Interviewer: How do you grip a patch of greasy side chains bordered by charges and exposed backbone? That is the problem posed by this winged helix-turn-helix domain-containing protein from Hyphomicrobiales.

The target is: MQFRLLEALMQKPEIVWSRQELIDAVWGQGAIVEPRTVDIHIGHIRRALARYGPNLVRTVQGWGYALDRSAAPLQ

The starting 70-residue minibinder is: SPEELVQAIVGFKLMRFLPSPKIDAKSVIAEATAEVNRVVAGNPELQKDAKRLLKTMEKVVEEEAKKRQQ

This is the structural model for those sequences.
């Protein structure tokens, strides 16, 4: 599961994916998955990356997630 | 954990490659593959998942390299 989400993000680097787009890509078109499930898996990826380097996953409030180190928000 | 390390290897090598046109595509794929294979040694289910992730990385890297050869 974790790998499939990272795999999807990698296919369109720097592109913002909505939660629904990620659901369709990872669980399949028409899958009934709560958007919060995506947030949980993004959290796992972030924790994994944080152990070894800078954050590569950007949250775009209200829109979704992107794999993009250069666009990381201030924190 | 080995799952986390696999993701970090692939993610960081890809995101370092994309903005850097001087990094060799074949080299970055070979390095990621070797590092991931060491991490997943002895774990057949993880090897299967990691192989899929590496293939996706390879596809993205090779597509970018083709654009650079125009």
């Amino acid at each position: 599961m974790q790998f499939r989400l990272l795999e999807a993000l990698m296919q369109k680097p720097e592109i913002v994916w909505s939660r629904q787009e990620l659901i369709d890509a990872v669980w399949g078109q028409g899958a009934i998955v709560e958007p919060r499930t995506v947030d949980i898996h993004i959290g796992h990826i972030r924790r994994a990356l944080a152990r070894y380097g800078p954050n590569l996953v950007r949250t775009v409030q209200g829109w979704g997630y992107a794999l993009d180190r250069s666009a990381a928000p201030l924190q | 954990s080995p799952e986390e390390l696999v993701q970090a290897i692939v993610g960081f090598k890809l995101m370092r490659f994309l903005p850097s046109p001087k990094i060799d595509a074949k080299s970055v794929i070979a390095e990621a593959t070797a590092e991931v294979n060491r991490v997943v040694a002895g774990n057949p289910e993880l090897q299967k998942d990691a192989k899929r992730l590496l293939k996706t990385m390879e596809k993205v890297v090779e597509e970018e390299a083709k654009k650079r050869q125009q």

Designer: The binder meets that patch with its first and third helices. Every structure and outcome here is computed, with no experiment to confirm it.

Interviewer: In the first step, is the F12L+L14F+L46F binder better than the start?

Designer: No, it's predicted to be poorer. Binder Phe14 reaches more of the target, but Leu12 loses target Leu49, and Phe46 lets go of target Phe3. Those losses may outweigh the gain.

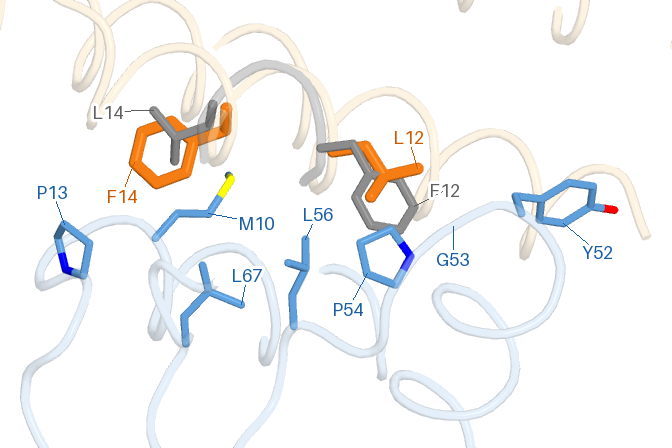
F12L and L14F near target Met10, Tyr52 and Leu67, with old side chains gray, new ones orange and target residues blue. Dashes in these pictures mark polar contacts in a single prediction; some don't hold up in repeat predictions, and the text doesn't count them.

Interviewer: Does F12I+L18F+V60R make it a better binder?

Designer: No, a far worse one in the prediction. No reliable bound arrangement emerges, so contacts can't identify the culprit.

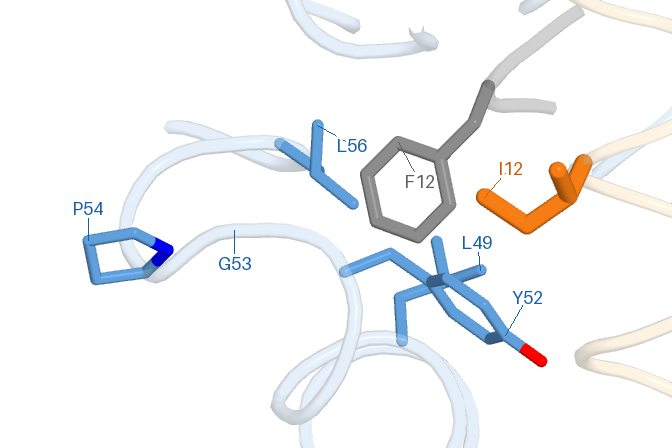
F12I beside target Leu49, Tyr52 and Leu56.

Interviewer: Does it bind better with Q7M+T56V?

Designer: Yes, it's modelled to bind better, and this becomes the current lead. Binder Met7 keeps target Phe3 and Leu6 and adds Gln2. Binder Val56 gives up threonine's hydrogen bond to target Glu7 but stays against Glu7, Met10 and Gln11. Both mutations remove polar groups, which plausibly suits this greasy helix face.

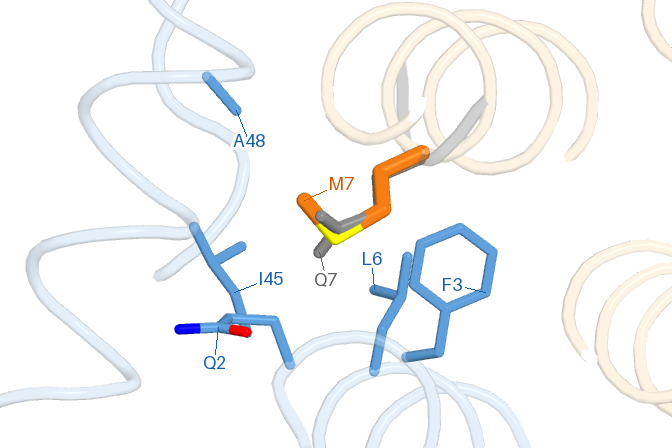
Q7M near target Gln2, Phe3 and Leu6.

Interviewer: How does G11A+F12R+P19A affect the thermodynamic favourability of binding?

Designer: The computed favourability goes up, and all three join the current lead. Where phenylalanine only nestled, binder Arg12 also hydrogen-bonds to the backbone of target Leu49, Tyr52, Gly53 and Pro54. A helix ends there, and arginine suits the free carbonyls at helix ends. Binder Ala11 gains target Leu6, and Ala19 settles against target Arg69, so the credit may be shared.

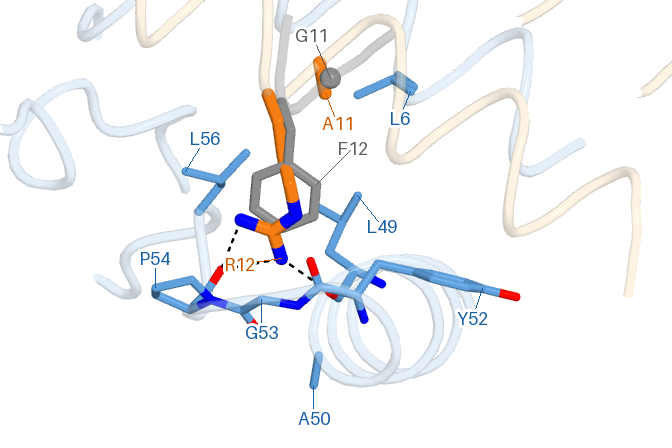
F12R and G11A near target Leu6, Leu49, Tyr52 and Pro54.

Interviewer: Is A11F+L18I predicted to be the better binder?

Designer: No, predicted far worse. Binder Phe11 touches more hydrophobic residues than alanine did, but Met15 loses target Pro13 and Asp68, and position 18 loses a backbone hydrogen bond to target Arg69. The ring may wedge the surfaces apart.

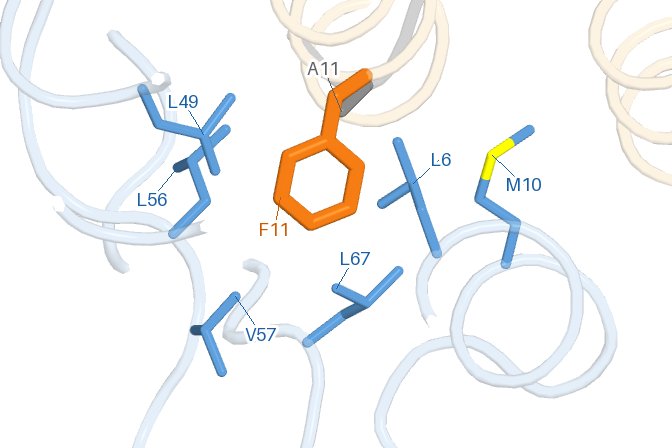
A11F among target Leu6, Met10, Leu49, Leu56 and Leu67.

Interviewer: Is the E4P+D49K version better than the current lead?

Designer: Yes, it's predicted to be the better binder, and it takes over. Binder Pro4 rests on target Ala48 and Arg51, giving up a salt bridge to the latter, while binder Lys49 touches target Phe3 as aspartate did. The contacts don't explain the gain, though proline is often comfortable in a helix's first turn.

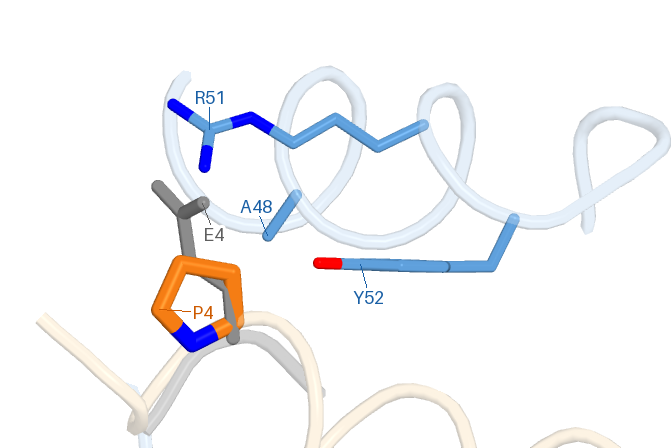
E4P beside target Ala48 and Arg51.

Interviewer: Does R12A+V56T make a better binder?

Designer: No, a worse one, as modelled. Binder Ala12 loses all of arginine's backbone hydrogen bonds and only grazes target Leu56. Binder Thr56 keeps valine's neighbours without regaining its bond to target Glu7. Either could cost something.

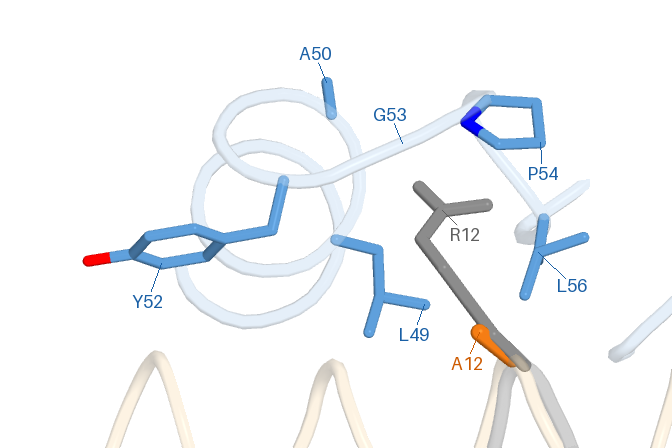
R12A near target Leu49, Tyr52, Gly53 and Pro54.

Interviewer: Does it bind better with E3Q+V60A?

Designer: No, predicted binding is about the same, so the current lead stays. Binder Gln3 still touches target Phe3. Binder Ala60 loses target Pro13, while Met57 picks up target Met10, perhaps compensating.

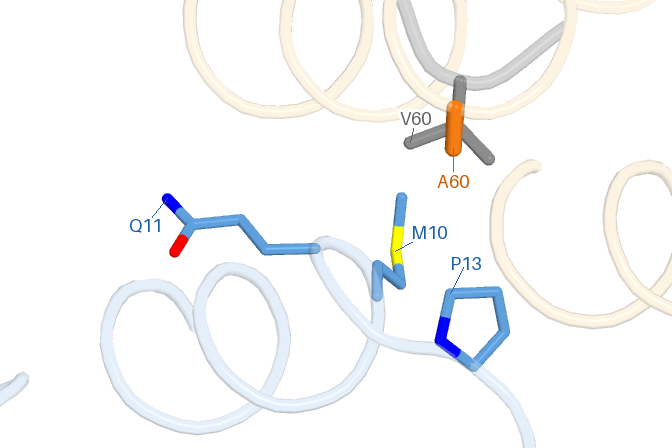
V60A near target Met10, Gln11 and Pro13.

Interviewer: What does L5F+M15K do to the favourability of binding?

Designer: It falls sharply in the prediction. Binder Phe5 keeps target Tyr52. Binder Lys15 gains a salt bridge and a backbone hydrogen bond with target Asp68 but loses Pro13. Placing a charge against target Leu56 and Leu67 probably costs more than those bonds repay.

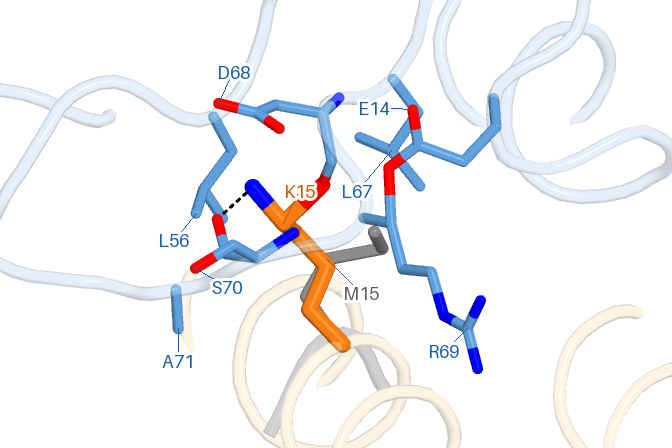
M15K beside target Leu56, Leu67 and Asp68.

Interviewer: Is M7T+A11F predicted to be better?

Designer: No, predicted far worse. Binder Thr7 loses target Gln2 and Phe3. Binder Phe11 again spreads over the hydrophobic patch, and neighbouring Arg12 loses its bonds to target Leu49 and Gly53. Crowding seems likely, although Phe11 never appears alone.

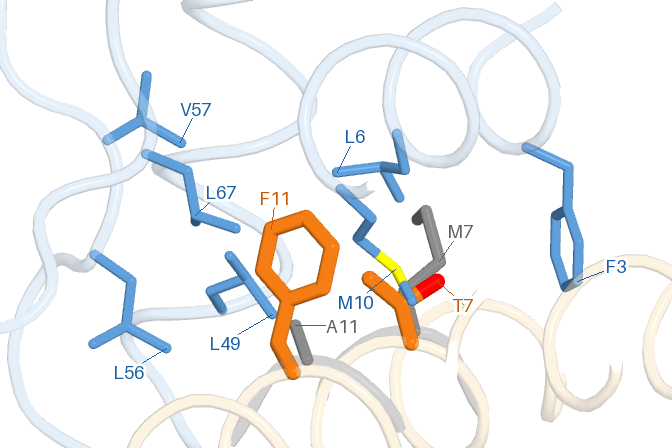
A11F and M7T near target Phe3, Leu6, Met10 and Leu49.

Interviewer: Is the R12P+V56A binder an improvement on the current lead?

Designer: No, it's expected to be poorer. Binder Pro12 keeps only target Leu56, cannot donate hydrogen bonds and may strain the helix. Binder Ala56 loses target Met10 and Gln11.

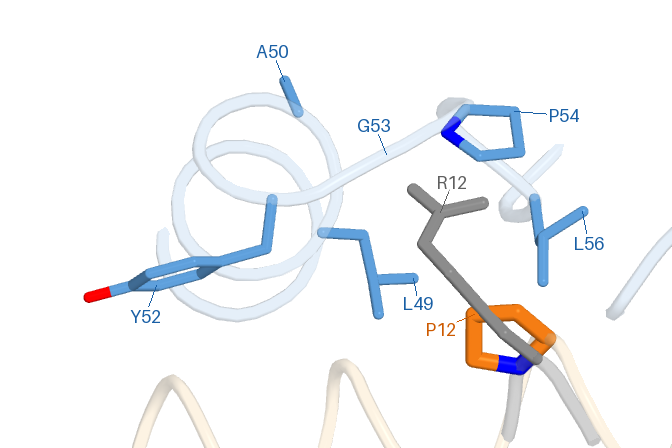
R12P near target Tyr52, Pro54 and Leu56.

Interviewer: Does L14Y+A50W make it a better binder?

Designer: No, a worse one by prediction. Binder Tyr14 hydrogen-bonds to the backbone of target Met10 and adds Pro13 and Leu67, but binder Leu53 and Val56 lose that methionine. Binder Trp50, like alanine, hardly reaches target Phe3. As with Phe14, a ring may disturb the surrounding fit.

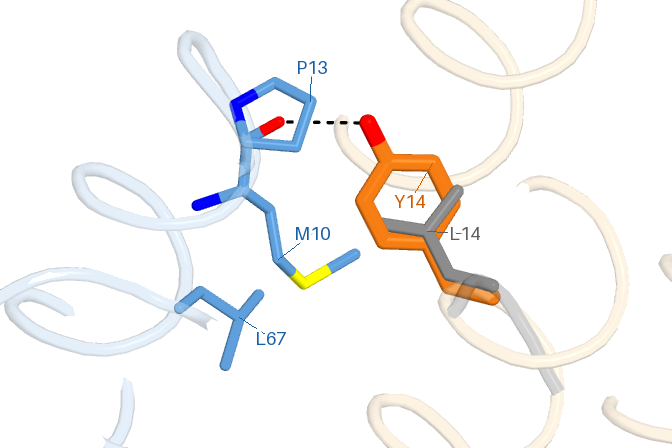
L14Y beside target Met10, Pro13 and Leu67.

Interviewer: Does it bind better with R12L+A50R?

Designer: No, modelled binding is worse. Binder Leu12 keeps target Pro54 and Leu56 but loses Tyr52, Gly53 and the backbone hydrogen bonds. Binder Arg50 remains peripheral, so I suspect position 12.

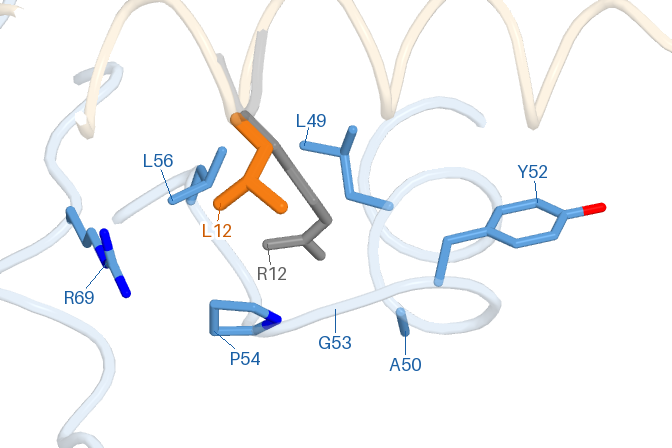
R12L near target Tyr52, Gly53, Pro54 and Leu56.

Interviewer: How is binding favourability affected by A8D+K49R?

Designer: It's essentially unaffected in the calculation, and neither mutation is kept. Binder Asp8 adds target Leu49 to its Tyr52 contact, and binder Arg49 stays on target Phe3. Binder Arg12 loses its bonds to target Tyr52 and Gly53, so the full set seems unnecessary.

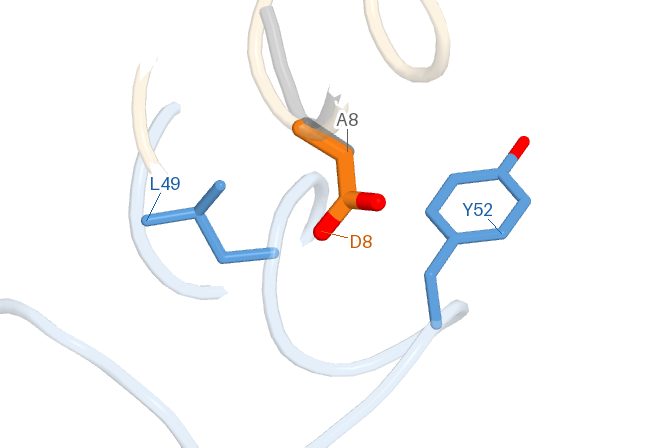
A8D beside target Leu49 and Tyr52.

Interviewer: Is A11D+L18P predicted to be the better binder?

Designer: No, predicted far worse, with no dependable complex to inspect. Binder Asp11 would put a charge where alanine meets target Leu6, and Pro18 could distort the binder's helix, but both explanations are conjecture.

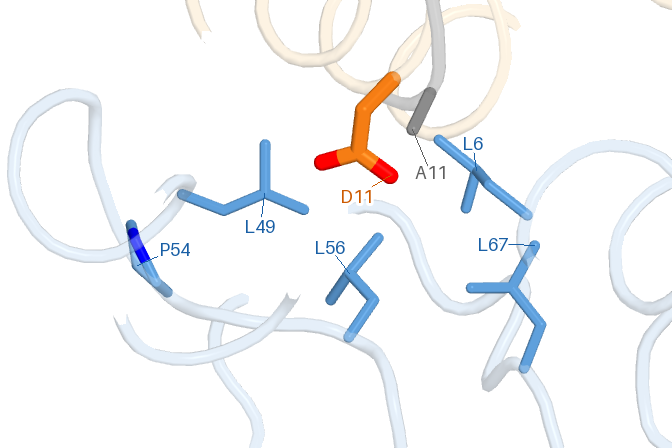
A11D near target Leu6, Leu49 and Leu56.

Interviewer: Is the M7V+M15V version better than the current lead?

Designer: No, it's predicted to be much poorer. Binder Val7 trades target Gln2 and Leu6 for Ala48, and binder Val15 trades target Pro13 and Asp68 for Arg69. Short, branched valine probably cannot fill these spaces as flexible methionine does.

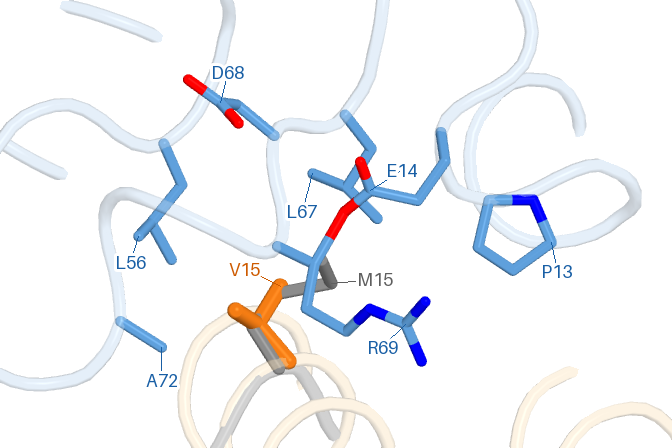
M15V near target Pro13, Leu56, Leu67 and Asp68.

Interviewer: Does L46V+L53I make a better binder?

Designer: No, it's no different in the prediction, so the current lead stands. Binder Ile53 keeps leucine's partners, target Phe3, Leu6, Glu7 and Met10. Binder Val46 loses target Phe3, apparently a dispensable contact.

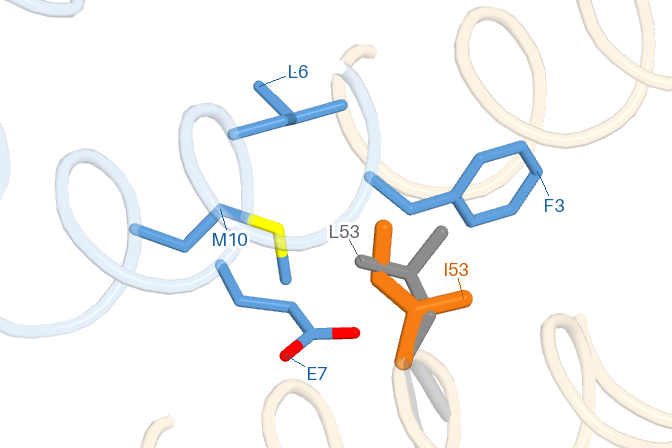
L53I against target Phe3, Leu6, Glu7 and Met10.

Interviewer: Does it bind better with P4E+K49D+A50G?

Designer: No, predicted binding is worse. Binder Glu4 restores the salt bridge to target Arg51, Asp49 still touches target Phe3, and Gly50 makes no lasting contact. This fits the earlier gain from E4P+D49K, though glycine may also loosen the binder's helix.

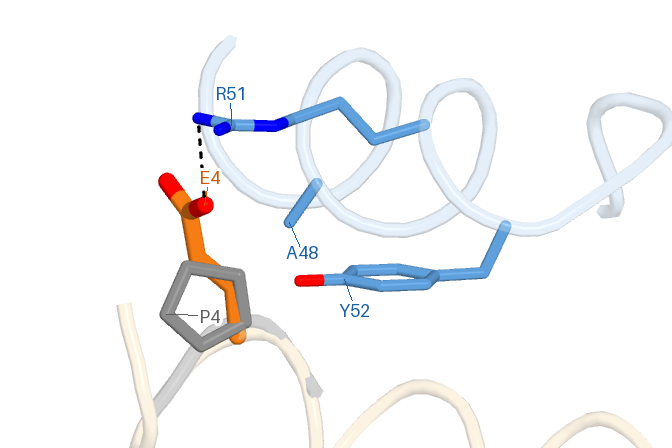
P4E beside target Ala48 and Arg51.

Interviewer: Which design comes out best overall?

Designer: The one carrying E4P+Q7M+G11A+F12R+P19A+D49K+T56V. It is predicted to bind far better than the start, with a confidently modelled interface.

Its sequence is: SPEPLVMAIVARKLMRFLASPKIDAKSVIAEATAEVNRVVAGNPELQKKAKRLLKVMEKVVEEEAKKRQQ

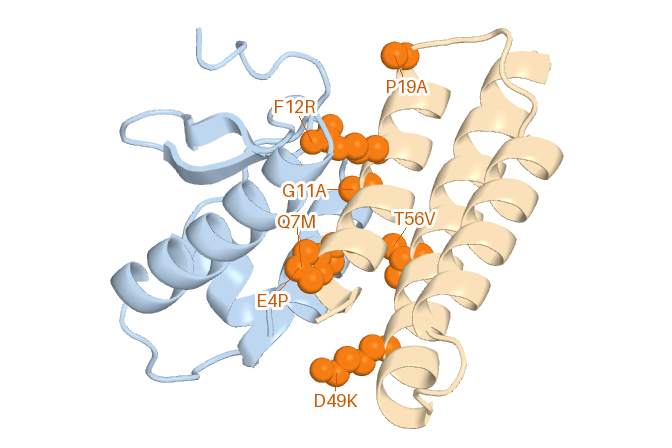
The final complex, with the target pale blue, the binder pale orange and side chains that differ from the start as orange spheres.

Interviewer: So what does this target want from a binder?

Designer: The predictions favor a close hydrophobic fit with one polar anchor, though mutations always come in groups, so individual roles are inferred. They favor long, flexible methionines at binder position 7, against target Phe3 and Leu6, and at 15, against target Pro13, Leu56 and Leu67. Position 11 suits a small alanine, and 12 an arginine that bonds to the target backbone at Leu49 and Tyr52 through Pro54. Aliphatic side chains at binder positions 14, 53 and 56 cover target Met10, and Pro4 with Lys49 is preferred to the original acidic pair.

Avoid rings at binder positions 11 and 14, charges at 11 and 15, shorter side chains at 7, 12 and 15, and prolines deep in the first helix. Extra contacts or a new salt bridge do not by themselves mean better predicted binding.